# Mutating a nanobody against an archaeal PqqD family protein

This site on an archaeal PqqD family protein poses a problem of mixed chemistry. A helical face sets methionine and alanine among glutamine, lysine and arginines, with glutamates and a proline-containing loop nearby. A binder has to cover the nonpolar patches without leaving charged and polar groups stranded.

Target sequence: MCDLMNLIELENHPLARAVPLKMPVEFYVDGEIGPHPSLPEVTGKIVTIVIEKKFNKFERVLAKIFRAPPHLKRVLDHKNSLLWELIDGDRDFLSICRYMDQTYNEDVAPVGQRVAMGLKTFERLRLIRIYYREEE

Starting nanobody: QVQLQESGGGLVQAGGSLRLSCAASGSISSDDSMGWYRQAPGKQREFVAISFDGYNWYAGSVKGRFTISRDNAKNTVYLQMNSLEPEDTAVYYCNVLTESDSYWGQGTQVTVSA

Modelled complex:
């Protein structure tokens, strides 16, 4: 009930028509299943994003010597893992906020702004791109 | 750990103006969300305004009358409230969202008399 009132104000949010799309990055899911909606593409598991390192010449030599992998791993917590799994290039910001709100009833801040911060973080890290639908 | 100190509340006649300030202590990034919420007696806390990532977002009831601004060098957010109405009477709370945590101030009372 309270979350519906917050979602109504989200129609005026700058991201209201935003649609996030994953960039072609490697990721996998494993681990414990957390709270999640019943959607076929959503597992509720922990997402790990695999980011390719850019080594300079010195670092490449060290990586070969120590057999260091060429990738960094970013393990998302359950809330950010769900956010990641909800990004399908078709689901818009308001729909993502509704699923996040229905799954994680947050007491401390509007779900919309928490989702907006998460999406912006993914965009800054070049893990997603955000485009906007035009109003009908 | 972030602590928030609000100031600028008080009693004002309808049509008047007030400016609220909220100074944050501790580590705040320019990428963190800073904003204002309010709670009238017997009502739920409601969104007023947010400054985030170069944009400002307002509740419909205050748009055009209230202006949020932010001084990242001072970790301070402001709310300029113009054309105040008795319905704006509430405790106003500062809010900061970081990636991991949410922080709230103690609140400052705004009272608008008819």
């Amino acid at each position: 009930m309270c979350d519906l009132m917050n979602l109504i104000e989200l129609e005026n949010h700058p991201l209201a028509r935003a649609v996030p799309l994953k960039m072609p990055v490697e990721f996998y899911v494993d681990g414990e299943i957390g709270p999640h909606p019943s959607l076929p593409e959503v597992t509720g598991k922990i997402v790990t994003i695999v980011i390719e390192k850019k080594f300079n010449k010195f670092e490449r030599v060290l990586a070969k010597i120590f057999r260091a992998p060429p990738h960094l791993k970013r393990v998302l917590d359950h809330k950010n893992s769900l956010l990641w799994e909800l990004i399908d290039g078709d689901r818009d910001f308001l729909s993502i906020c509704r699923y996040m709100d229905q799954t994680y009833n947050e007491d401390v801040a509007p779900v919309g702004q928490r989702v907006a911060m998460g999406l912006k973080t993914f965009e800054r890290l070049r893990l997603i791109r955000i485009y906007y639908r035009e109003e009908e | 750990q972030v602590q928030l100190q609000e100031s600028g509340g008080g009693l004002v006649q309808a049509g008047g103006s007030l400016r609220l300030s909220c100074a944050a202590s501790g580590s705040i990034s320019s990428d963190d969300s800073m904003g204002w919420y309010r709670q009238a007696p017997g009502k739920q806390r409601e969104f007023v305004a947010i400054s985030f990532d170069g944009y400002n977002w307002y509740a419909g009831s205050v748009k055009g009358r209230f202006t949020i601004s932010r001084d990242n060098a001072k970790n301070t957010v402001y709310l300029q409230m113009n054309s105040l109405e008795p319905e704006d009477t509430a405790v106003y709370y500062c809010n900061v969202l970081t990636e991991s945590d949410s922080y709230w101030g103690q609140g400052t009372q705004v009272t608008v008399s008819a």

All structures and effects on binding were computed, and none was measured. Numbering is sequential along each chain, without an antibody scheme. Each mutant was built on and compared with the incumbent, the best design so far. All mutations were in the nanobody.

## Asp53Asn

Asp53Asn was predicted to be strongly deleterious. In CDR2, Asp53 had formed a salt bridge with target Lys120, and the mutant had no reliable binding mode. Asparagine keeps the size but drops the charge, suggesting that the charge mattered.

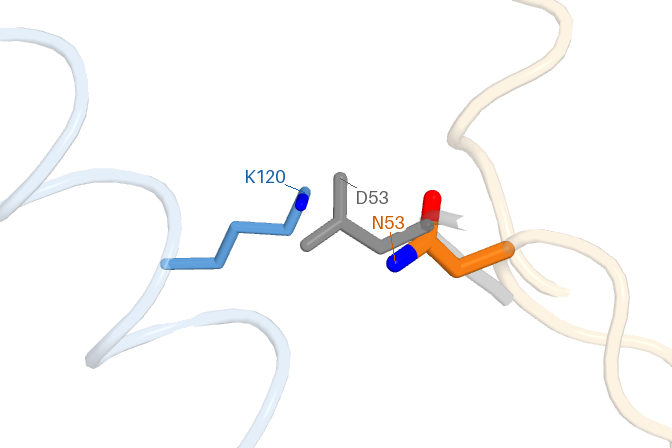
Asp53Asn near target Lys120, with the old side chain gray, the new one orange and target residues blue. Each close-up shows one of several predicted models, with close polar atoms joined by dashes; some don't hold up in repeat predictions, and the text doesn't count them.

## Ala59Glu

A large deleterious effect was predicted for Ala59Glu. Ala59 in CDR2 had only grazed target Glu9, and the mutant could not be placed with confidence. Repulsion between the two carboxylates or simple crowding may explain this.

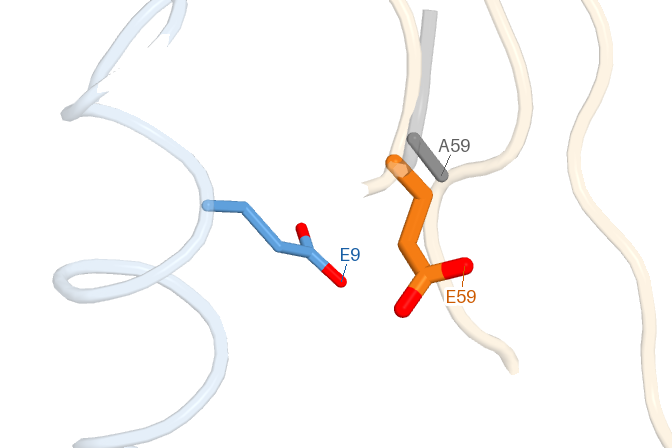
Ala59Glu beside target Glu9.

## Phe52Glu + Trp57Phe

This pair was predicted to be highly deleterious. Phe52 had covered target Gln113, Ala116, Met117 and Lys120, while Trp57 lay against target Glu9, Leu10 and Asn12 through Pro14. No dependable complex emerged. Either the charge on a largely nonpolar patch or the smaller ring could have been responsible.

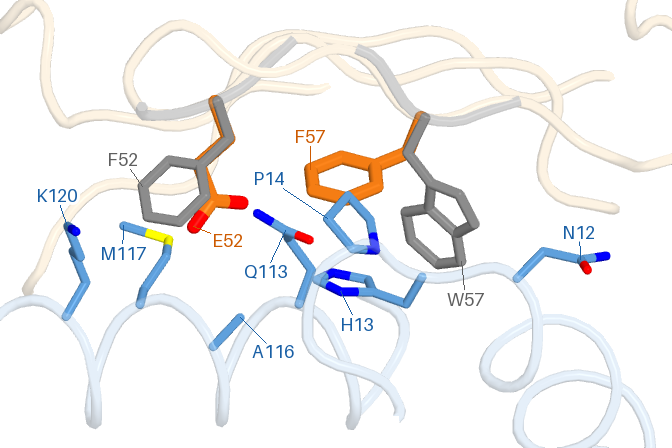
Phe52Glu and Trp57Phe overlaid on the incumbent's pose, with target Pro14, Ala116 and Met117.

## Ile50Asp

Ile50Asp was predicted to be beneficial and became the incumbent. Both side chains at this CDR2 position packed against target Gln113, but the surroundings shifted. Framework Tyr37 exchanged packing on target Pro110 for a hydrogen bond to Gln113, Trp57 gained one to the target Glu9 backbone, and Tyr55 reached target Leu15. A more polar neighborhood may have suited the glutamine's amide.

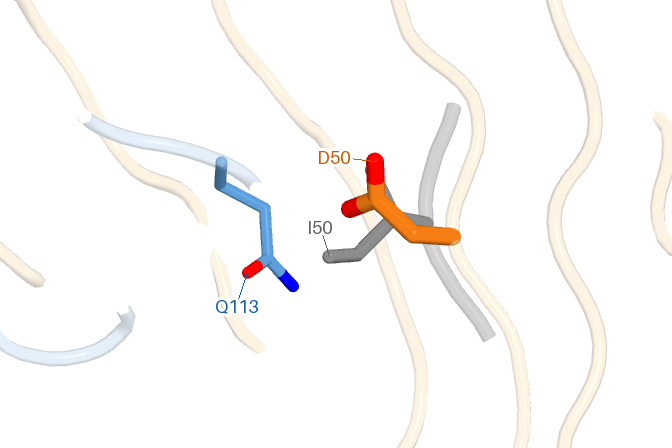
Ile50Asp next to target Gln113.

## Ser30Asp + Asp31Leu + Tyr55Leu

Together these were predicted to be beneficial, and all three were carried forward. In CDR1, the salt bridge to target Arg124 passed from position 31 to the previously unengaged position 30, while Leu31 kept the packing on that arginine. Leu55 retained the tyrosine's contacts with target Pro14 and Leu15. The individual contributions could not be separated.

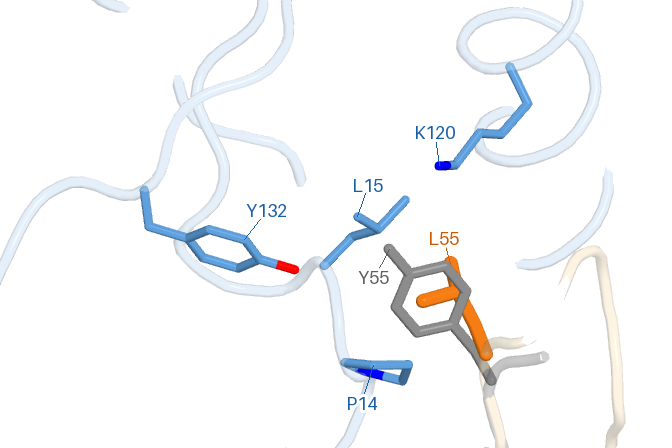
Tyr55Leu among target Pro14, Leu15, Lys120 and Tyr132.

## Phe52Leu + Asn56Glu

The prediction for this CDR2 pair was beneficial, making it the incumbent. Leu52 stayed on target Ala116 and Met117 but released Lys120, against which the nanobody's Leu31 and Leu55 now packed. Ser33 gained contact with target Met117. Position 56 only brushed target Pro14 before and after. The smaller leucine may have let its neighbors close in, although it was not tested alone.

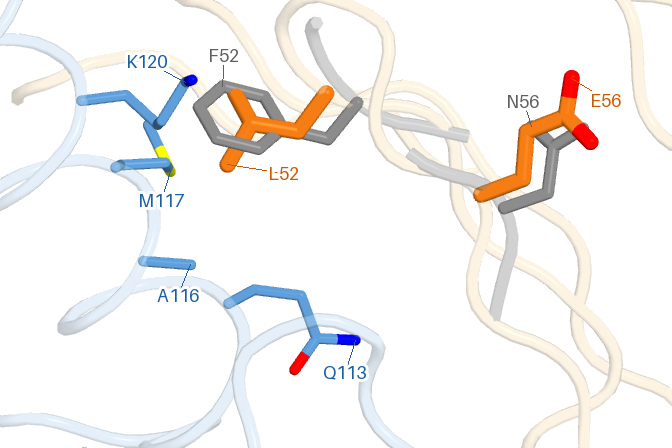
Phe52Leu and Asn56Glu with target Gln113, Ala116, Met117 and Lys120.

## Leu55Phe + Leu97Glu + Ser102Asp

This combination was predicted to be severely deleterious. Leu55 had contacted target Pro14, Leu15 and Lys120. In CDR3, Leu97 had rested on target Pro110, Gln113, Arg114 and Met117, and Ser102 had skimmed Arg114. The mutant's placement was uncertain. Burying a carboxylate at position 97 was one plausible cost.

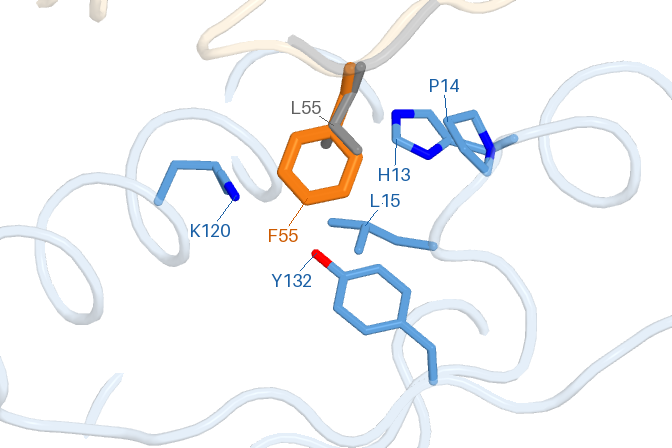
Leu55Phe overlaid on the incumbent's pose, with target Pro14, Leu15 and Lys120.

## Ser33Lys + Leu52Tyr

Ser33Lys + Leu52Tyr was predicted to be markedly deleterious. Both original residues had packed on target Met117, and their replacements yielded no trustworthy complex. Two larger side chains may have crowded the methionine, and the lysine also brought positive charge toward a basic helix.

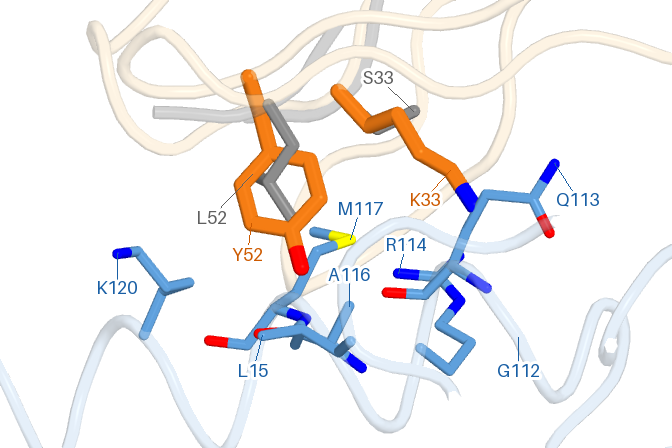
Ser33Lys and Leu52Tyr overlaid on the incumbent's pose, with target Arg114, Ala116, Met117 and Lys120.

## Leu52Glu + Leu55Arg + Trp57Phe

A strongly deleterious effect was predicted for this triple mutant. It put charges where leucines had covered target Ala116, Met117, Pro14 and Leu15, and removed the indole of Trp57. With no credible binding mode, the cause remained unresolved.

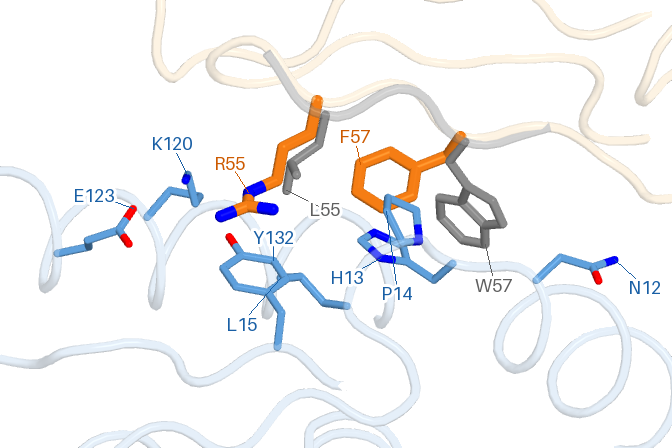
Leu55Arg and Trp57Phe overlaid on the incumbent's pose, with target His13, Pro14, Leu15 and Lys120.

## Asp30Leu

Asp30Leu was predicted to be neutral and was not kept. Packing against target Arg124 replaced the salt bridge to it. Either that ion pair contributed little or the new contact compensated.

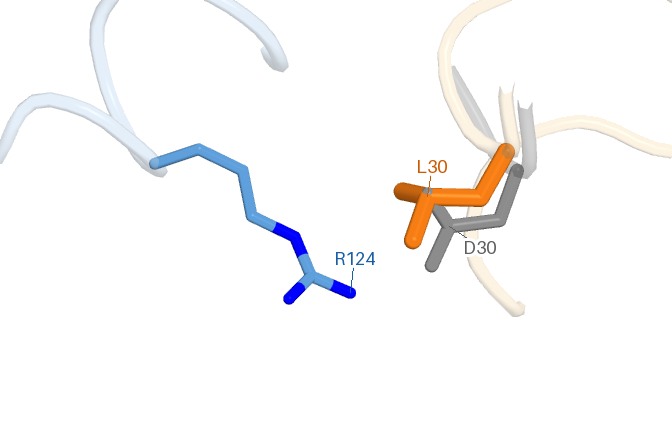
Asp30Leu beside target Arg124.

## Leu52Phe + Ser100Thr

These two mutations were predicted to be deleterious. Phe52 regained target Lys120, but Leu31 and Leu55 lost it, and Ser33 left target Met117. Thr100 in CDR3 added only a glancing contact with target Arg114. This reversal of the earlier packing gains supported leucine at position 52, though a threonine effect could not be excluded.

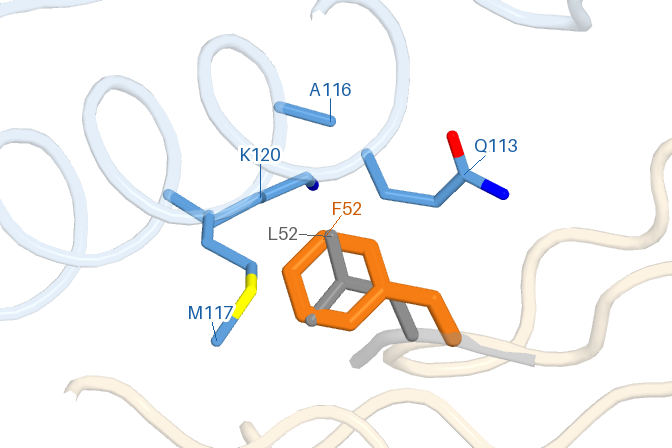
Leu52Phe with target Gln113, Ala116, Met117 and Lys120.

## Ala59Tyr + Ser102Gln

This mutant was predicted to be strongly deleterious. Tyr59 packed on target Glu9, which alanine had merely grazed, and position 102 shifted its faint contact from target Arg114 to Pro110. Trp57 lost target Gly112, and Asp101 lost a backbone hydrogen bond to target Arg114. Added bulk may have nudged the nanobody out of position.

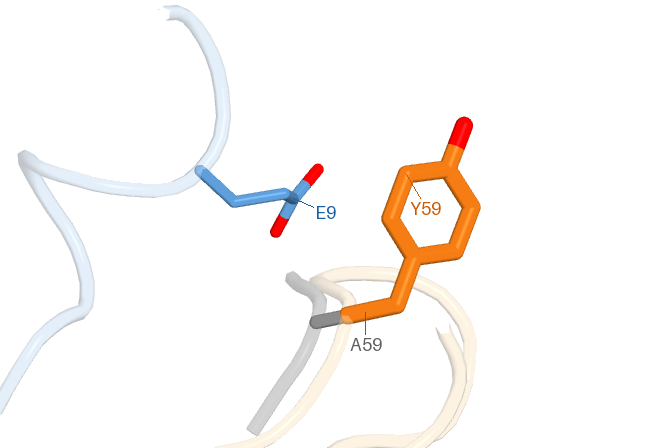
Ala59Tyr beside target Glu9.

## Leu31Pro + Asp53Asn

The predicted effect was again heavily deleterious. Leu31 had packed on target Lys120 and Arg124, and Asp53 had by now formed salt bridges with both. Neither replacement held a steady contact, and the Asp30 salt bridge vanished too. Asp53Asn alone had been costly in the starting design, but proline may also have distorted CDR1.

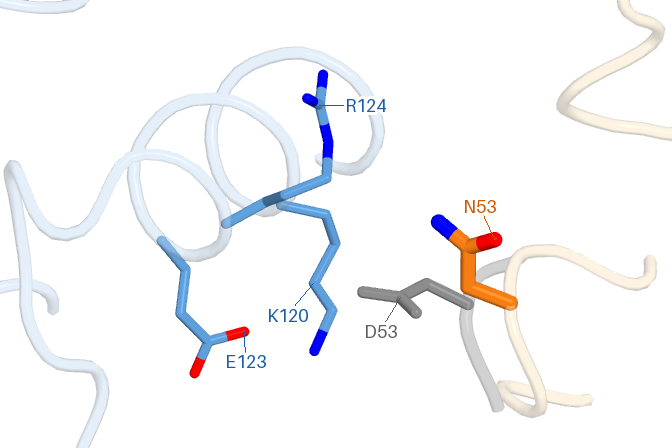
Asp53Asn near target Lys120, Glu123 and Arg124.

## Leu52Ala + Tyr58Pro + Ala59Leu

This CDR2 triple was predicted to be highly deleterious, and no convincing complex was obtained. Alanine offered less cover for target Ala116 and Met117. Positions 58 and 59 had lain only lightly against target Glu9 and Asn12, so proline strain or leucine bulk were other possible causes.

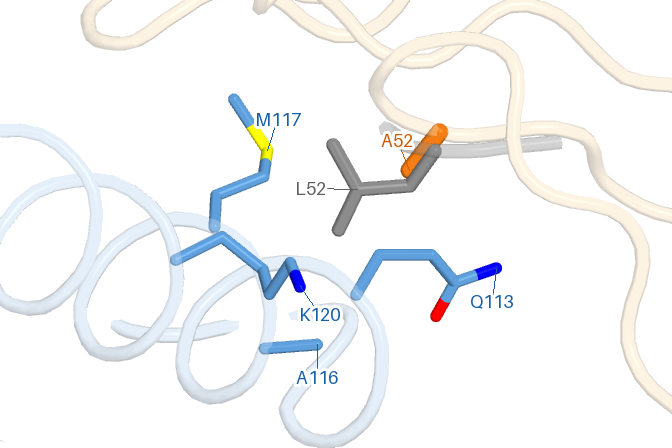
Leu52Ala overlaid on the incumbent's pose, with target Gln113, Ala116, Met117 and Lys120.

## Trp57Leu

Trp57Leu alone was predicted to be severely deleterious. Tryptophan had reached from target Glu9 through Pro14 across to Gly112 and Gln113, while hydrogen-bonding to the Glu9 backbone. Leucine kept only target Asn12 and His13, and the nanobody's Gly60 also lost its backbone hydrogen bond to Glu9. Hydrophobicity apparently could not replace the indole's breadth and hydrogen-bond donor.

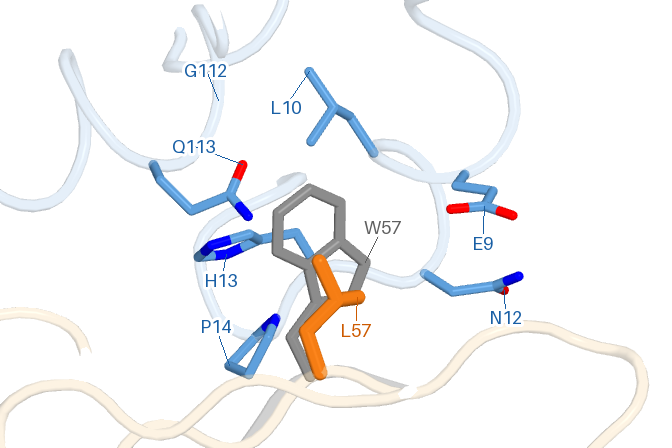
Trp57Leu with target Glu9, Asn12, His13, Pro14 and Gln113.

## What the target wants from a binder

The best design carried Ser30Asp + Asp31Leu + Ile50Asp + Phe52Leu + Tyr55Leu + Asn56Glu. Its interface was modelled with confidence, and it was predicted to bind far better than the starting nanobody.

Final nanobody: QVQLQESGGGLVQAGGSLRLSCAASGSISDLDSMGWYRQAPGKQREFVADSLDGLEWYAGSVKGRFTISRDNAKNTVYLQMNSLEPEDTAVYYCNVLTESDSYWGQGTQVTVSA

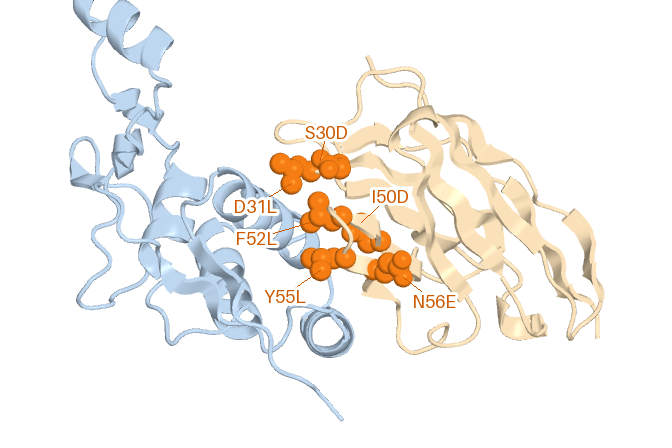
The final complex, with the target pale blue, the nanobody pale orange and side chains that differ from the start as orange spheres.

The predictions favored tryptophan at nanobody position 57, spanning the target's Glu9 to Pro14 stretch, and a carboxylate at 53, facing target Lys120 and Arg124. Single mutations supported both. Aspartate was preferred to isoleucine at 50, with Tyr37 hydrogen-bonding to target Gln113.

On evidence from combined mutations, the predictions also favored leucines at 31, 52, 55 and 97, covering target Pro14, Leu15, Ala116, Met117 and the long basic side chains. The CDR3 backbone hydrogen-bonded to target Arg114, while position 30 accepted either aspartate or leucine.

The predictions argued against neutralizing position 53 or shrinking 57. Less certainly, they disfavored enlarging 33 or 59 and placing charge at 52, 55 or 97.